Shaping a nanobody against an archaeal winged helix protein

A tryptophan, with its broad aromatic ring, sits on a helix near the start of our target, a winged helix-turn-helix domain-containing protein from an Altiarchaeales archaeon. The binder is a nanobody, numbered straight along its chain rather than by an antibody scheme. All structures here are computed, and the verdicts rest on predicted interfaces, not measured binding.

Target sequence: MTYSSSVRDKIFWYIKENPGSCRTEVRDRLGLQNNVSGPAIKELIDRKMVMEGSEKISETTGKSGKALYVASEWQEMLEAQNRLFE

Starting nanobody: QVQLVESGGGLVQAGGSLRLSCAASGSDVDDLIYGWYRQAPGKQRDFLAVIFSPLYTNYADSVKGRFTISRDNAKNTAYLQMNSLKVEDTAVYYCAARYFGPNKNVYWGQGTQVTVSS

Computed backbone of the complex, before any changes:
Amino acid sequence: MTYSSSVRDKIFWYIKENPGSCRTEVRDRLGLQNNVSGPAIKELIDRKMVMEGSEKISETTGKSGKALYVASEWQEMLEAQNRLFE
Amino acid sequence: QVQLVESGGGLVQAGGSLRLSCAASGSDVDDLIYGWYRQAPGKQRDFLAVIFSPLYTNYADSVKGRFTISRDNAKNTAYLQMNSLKVEDTAVYYCAARYFGPNKNVYWGQGTQVTVSS
Repeated sequence: MTYSSSVRDKIFWYIKENPGSCRTEVRDRLGLQNNVSGPAIKELIDRKMVMEGSEKISETTGKSGKALYVASEWQEMLEAQNRLFE
Repeated sequence: QVQLVESGGGLVQAGGSLRLSCAASGSDVDDLIYGWYRQAPGKQRDFLAVIFSPLYTNYADSVKGRFTISRDNAKNTAYLQMNSLKVEDTAVYYCAARYFGPNKNVYWGQGTQVTVSS
């Protein structure tokens, strides 16, 4: 394991605030190494917290990558906030 | 099957501080979302704070700046740090938890009494 849960959480919240970012944009804008951001994003996808969308051109590298979004179930939970426990 | 046990309540003078704990036990407790509520006698249960992850929290306006929700994932425990306590903060404080995702089950602790004296 090459990353902490706090780094994974930073990545998740970055994607929440910047929907449509791709992996290299997340890595570069958070100042992370690929061996940190790659596995952390994979974990988020595997846990169904983040989903992949259409290909885009990375603004930080100029290469193609999939846009990332917070999964719809998470969006619904975040919007419920103080109603989450009713 | 999650059990929540609150602790850390008690009697405190106005202006004082108190830290509540909510220990989670049972199966699959690693990725719980925690909330804190309170209920004074004869009143409705009030939302105080929610923590989705160590870095994402939200608060009721009435406690912003005075209360801080946090969590320790190694201990499966959530905390509520309460500062600048007022007599109107007197209540039974409840921890709530649920899983992230489609499982809508909600678990509640039995509550811990906080009494703020002037």

Each variant is built on the working design, the best so far, and compared with it. The starting nanobody has no reliably predicted position on the target.

1. Q: What does arginine in place of Lys104, in the binder's CDR3 loop, do? The lysine has no dependable contacts. A: The prediction comes out about level, so the working design stays. The positive charge is preserved, and the binder remains unplaced.

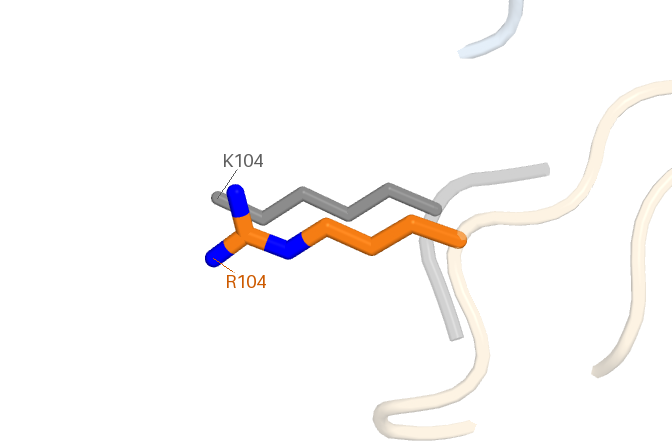
Arginine in place of Lys104, with old side chains gray, new ones orange and target residues blue in the close-ups, though none is near enough to draw here. Only one of the repeated predictions is pictured each time, with dashes for its possible hydrogen bonds; the text follows the consensus of the predictions, so the two can differ.

2. Q: How does glutamine fare in place of CDR2's Tyr56, which also lacks known partners? A: This variant comes out roughly even and is set aside. Trading the ring for a neutral amide yields no settled pose.

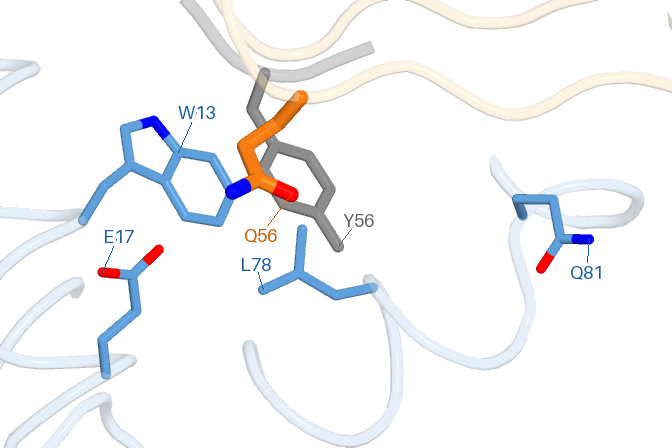
Glutamine in place of Tyr56, with target Trp13, Glu17, Leu78 and Gln81.

3. Q: What about methionine in place of Val106, a CDR3 residue with no established contacts? A: It comes out behind in the prediction and is dropped. Neither version docks convincingly, so contacts cannot explain why.

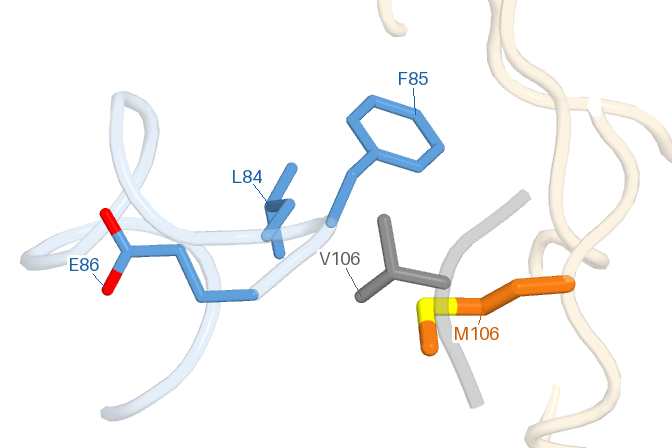
Methionine in place of Val106, with target Leu84, Phe85 and Glu86.

4. Q: What happens with arginine in place of both Tyr56 and Lys104, neither yet having a clear partner? A: The pair comes out far ahead in the prediction and becomes the working design. Arg56 lies against the target's Trp13 and forms a salt bridge with its Glu17, while Arg104 sits near the like-charged target Arg47. Arginine suits an aromatic ring beside an acid, and the change at 104 did little alone, so Arg56 is the likelier cause, though the two may cooperate.

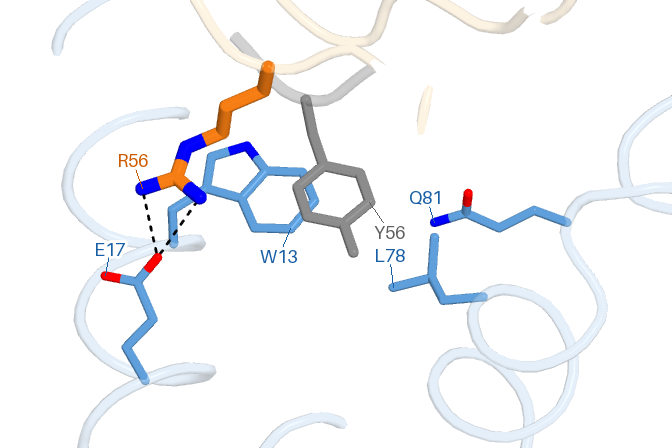
Arginine in place of Tyr56, with target Trp13, Glu17, Leu78 and Gln81.

5. Q: What follows from threonine in place of CDR2's Pro54, which has no consistent hold on the target? A: The variant comes out ahead and is carried forward. Thr54 rests against target Asp9, Lys10 and Trp13. The binder's Asp30 and Ser53 gain hydrogen bonds to target Ser5 and Asp9 respectively, although its Asp31 now also lies near that acidic Asp9. Removing proline's rigid ring may let the loop settle along the helix.

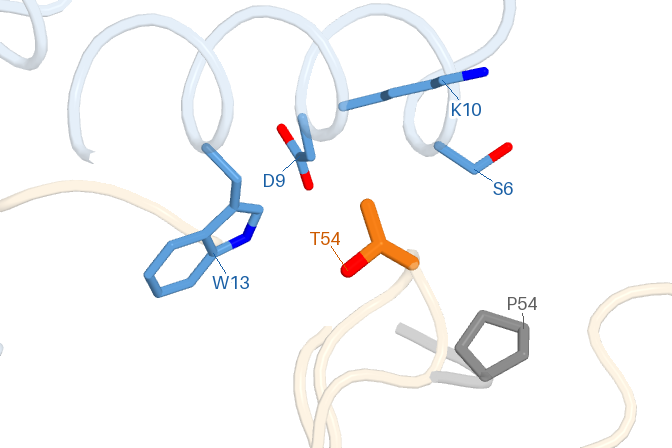
Threonine in place of Pro54, the old binder laid onto the new pose, with target Ser6, Asp9, Lys10 and Trp13.

6. Q: How does methionine do in place of Ile33, a CDR1 residue nestled against the target's Phe85? A: The prediction puts it far behind, and isoleucine stays. Met33 only grazes target Leu84 and Phe85. Binder Asp31 and Asn58 pick up contacts with target Ser5 and Gln81, but binder Asp30, Arg98 and Pro102 lose theirs with Ser5, Leu84 and Lys48. A compact, branched side chain probably supports Phe85 better than a flexible one.

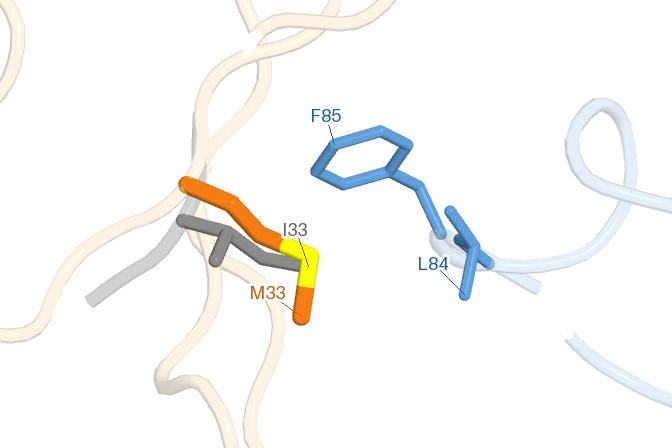
Methionine in place of Ile33, with target Leu84 and Phe85.

7. Q: What about threonine in place of Val106, which now also presses on target Phe85? A: It comes out far behind and is discarded. The binder no longer has a dependable pose. Threonine has valine's shape with a hydroxyl replacing a methyl, suggesting that this spot needs to be nonpolar; the earlier methionine suggests size matters too.

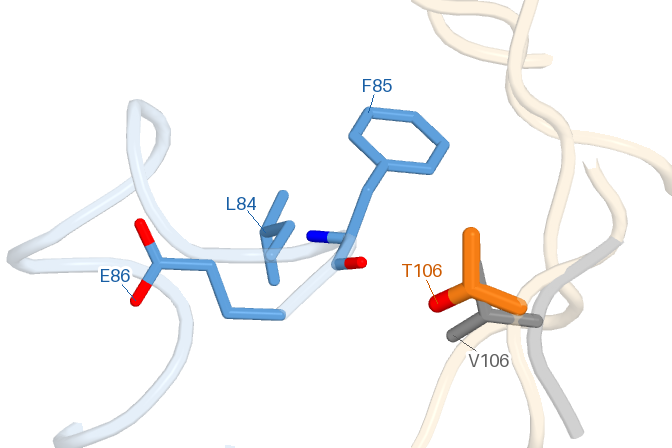
Threonine in place of Val106, laid onto the earlier pose, with target Leu84, Phe85 and Glu86.

8. Q: What comes of glutamate in place of Asp31 together with serine in place of Phe100? In CDR1, Asp31 forms salt bridges with target Arg8 and Arg47, close to Asp9. In CDR3, Phe100 sits among target Asp9, Phe12, Trp13, Met49 and Trp74, its backbone hydrogen-bonded to Arg47. A: The pair comes out far behind in the prediction, and neither is kept. Docking becomes uncertain. Serine probably leaves a largely hydrophobic pocket empty, and the longer acid may fit poorly, but their effects cannot be separated.

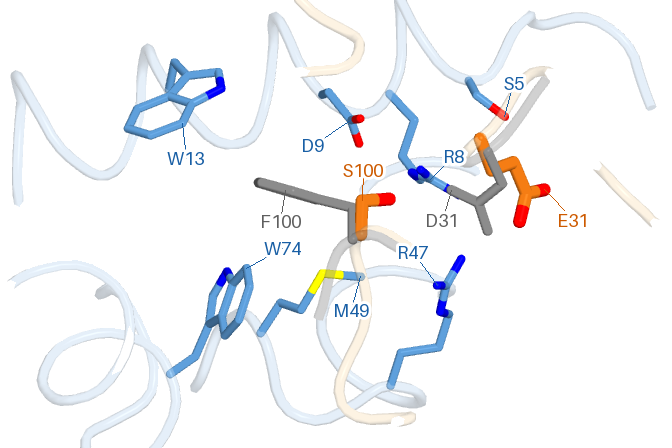
Serine in place of Phe100 and glutamate in place of Asp31, laid onto the earlier pose, with target residues including Arg8, Trp13, Arg47, Met49 and Trp74.

9. Q: How does alanine in place of the salt-bridging Asp31 fare alongside serine in place of Gly101, a CDR3 residue brushing target Met49 and Trp74? A: This variant comes out far behind, leaving the working design unchanged. Ala31 merely skims target Ser5, and Ser101 lightly meets Arg47, Met49 and Trp74. Binder Asp30 and Phe100 lose their hydrogen bonds to the target, and Thr54 leaves Trp13. The missing salt bridges are a plausible cause, but so is the loss of glycine's flexibility.

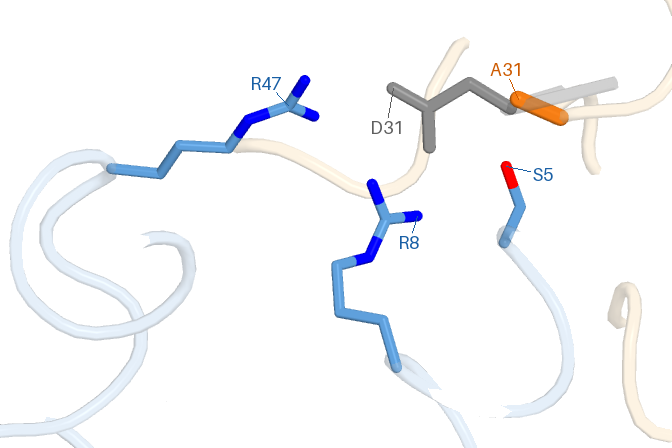
Alanine in place of Asp31, with target Ser5, Arg8 and Arg47.

10. Q: What does threonine do in place of CDR2's Ser53, which touches target Ser6 and hydrogen-bonds to Asp9? A: It comes out ahead in the prediction and joins the working design. Thr53 keeps both contacts and also reaches target Ser5. Binder Asp31 gains a hydrogen bond to Ser5, while Arg98 stops resting on target Leu84. The added methyl likely fills a little space without sacrificing the hydroxyl.

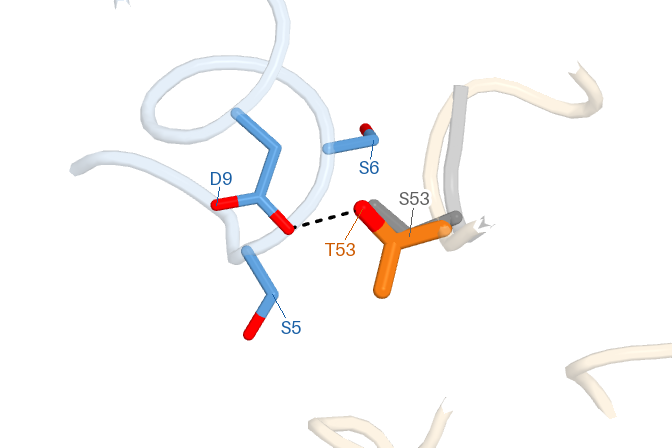
Threonine in place of Ser53, with target Ser5, Ser6 and Asp9.

11. Q: What happens with aspartate in place of Thr54 and tyrosine in place of Arg56? Thr54 touches target Ser6, Asp9, Lys10 and Trp13, while Arg56 spans Trp13 and Glu17. A: Together they come out far behind and are dropped. No trustworthy pose remains. Aspartate might repel target Asp9, and tyrosine cannot form the salt bridge; either could be responsible.

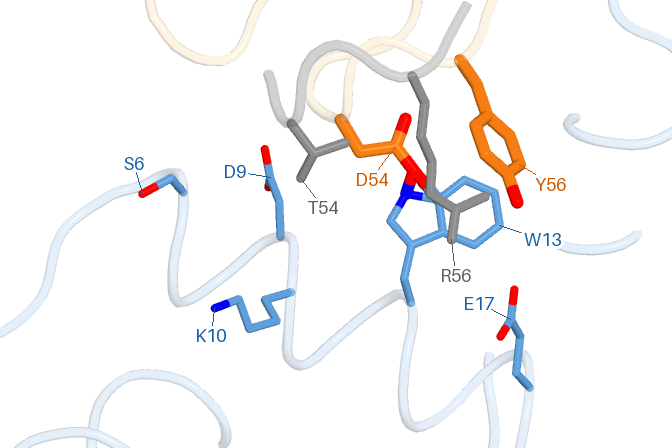
Aspartate in place of Thr54 and tyrosine in place of Arg56, with target Ser6, Asp9, Lys10, Trp13 and Glu17.

12. Q: What about glycine in place of CDR2's Phe52, which lies against target Trp13, Gln81 and Leu84? A: The prediction places it far behind, so phenylalanine stays. The binder loses its defined position, probably because the ring links the target's helix to its C-terminal loop, and glycine leaves a gap.

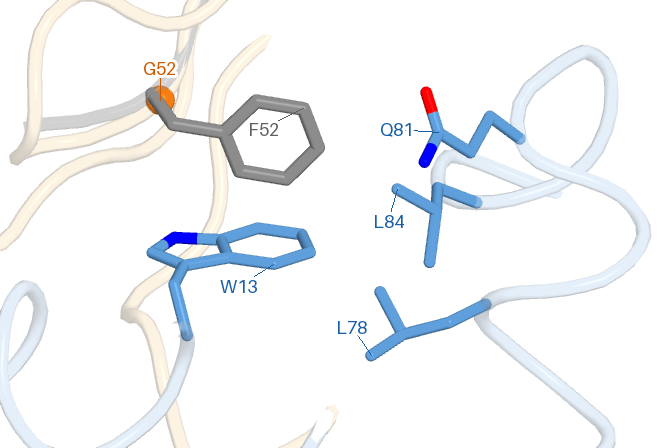
Glycine in place of Phe52, laid onto the earlier pose, with target Trp13, Leu78, Gln81 and Leu84.

13. Q: How does glutamine fare in place of Asp31, which now bonds to target Ser5 as well as Arg8 and Arg47, with Asp9 still close? A: It comes out far behind and is not kept. Gln31 makes only glancing contact with Ser5, Arg8 and Arg47, and binder Thr54 slips off target Ser6. This lone change suggests a need for a short acid, consistent with the earlier variants carrying alanine or glutamate here.

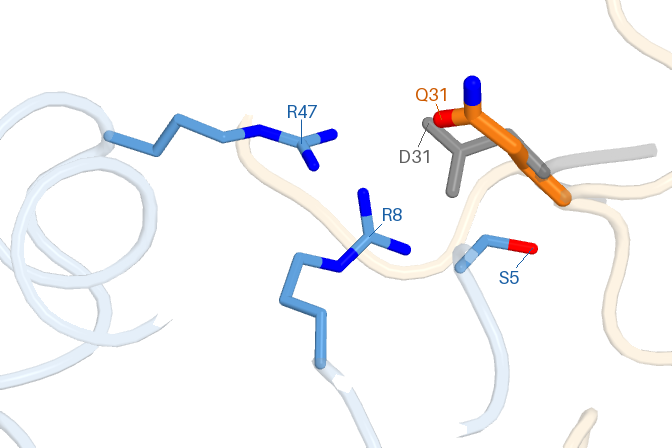
Glutamine in place of Asp31, with target Ser5, Arg8 and Arg47.

14. Q: What does glutamate do in place of Thr53, which meets target Ser5 and Ser6 and hydrogen-bonds to Asp9? A: This change comes out far behind in the prediction, and threonine remains. The pose becomes unreliable. Where small hydroxyl side chains fit, a longer acid probably crowds the helix and repels Asp9.

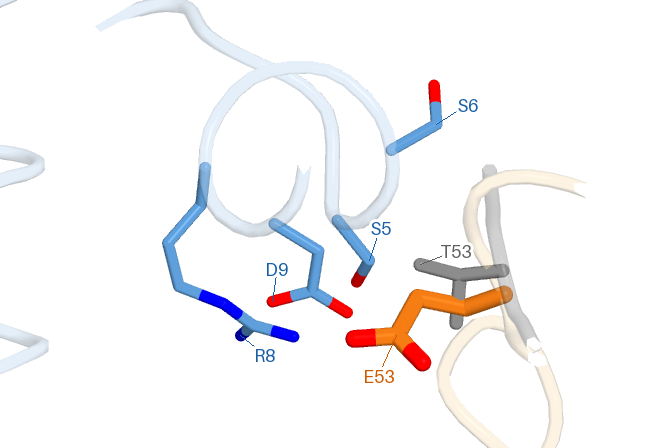
Glutamate in place of Thr53, laid onto the earlier pose, with target Ser5, Ser6, Arg8 and Asp9.

15. Q: What follows from tyrosine alone in place of Arg56, the partner of target Trp13 and Glu17? A: The variant comes out far behind and is set aside. It cannot be placed with confidence even though Arg104 remains. This isolates Arg56 as important, probably through its charge, which tyrosine and glutamine lack. It also leaves the effect of aspartate at 54 unknown.

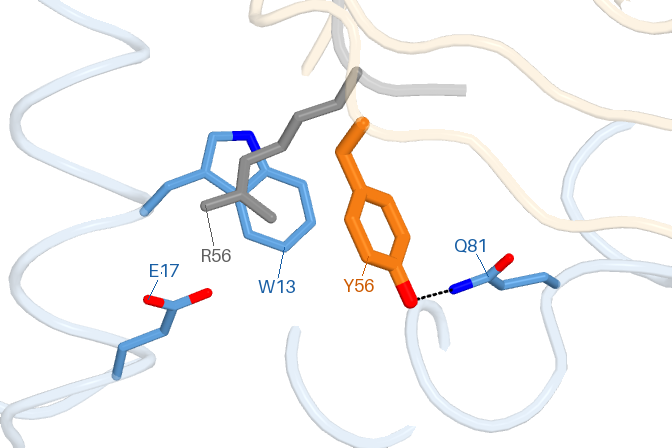
Tyrosine in place of Arg56, with target Trp13, Glu17 and Gln81.

16. Q: How does leucine do in place of Phe52, the ring touching target Trp13, Gln81 and Leu84? A: Leucine comes out far behind in the prediction and is dropped. No clear pose survives. Taken with glycine, this suggests that hydrophobicity is not enough, and that a large, flat ring matters.

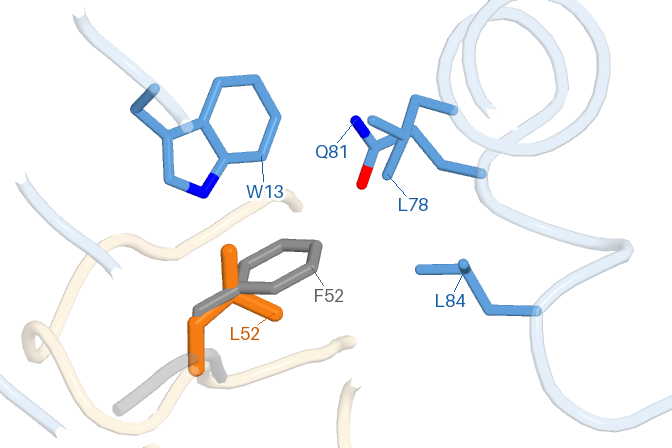
Leucine in place of Phe52, with target Trp13, Leu78, Gln81 and Leu84.

The best design overall is variant 10, carrying Thr53, Thr54, Arg56 and Arg104. It comes out far ahead of the start, with a confidently predicted interface.

Final nanobody: QVQLVESGGGLVQAGGSLRLSCAASGSDVDDLIYGWYRQAPGKQRDFLAVIFTTLRTNYADSVKGRFTISRDNAKNTAYLQMNSLKVEDTAVYYCAARYFGPNRNVYWGQGTQVTVSS

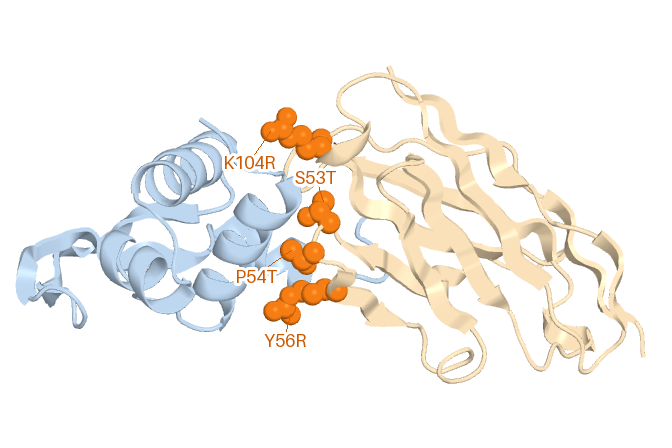
The final complex, target pale blue and binder pale orange, with side chains that differ from the start as orange spheres.

What does this target want? Around its Trp13, the predictions favor an aromatic ring at binder position 52 and arginine at 56, reaching to Glu17. Along the start of that helix, they favor threonines at 53 and 54, and aspartate at 31 facing target Arg8 and Arg47. Binder Phe100 fills the pocket by target Phe12, Met49 and Trp74, though it is never changed alone.

The target's Phe85 is the other anchor, cradled by binder Ile33, Tyr37, Val50, Ala96, Arg98, Val106 and Trp108. Here the predictions favor branched, nonpolar side chains at 33 and 106. They argue against methionine at either position, a hydroxyl at 106, a long acid at 53, a smaller side chain at 52, and giving up the charge at 31 or 56.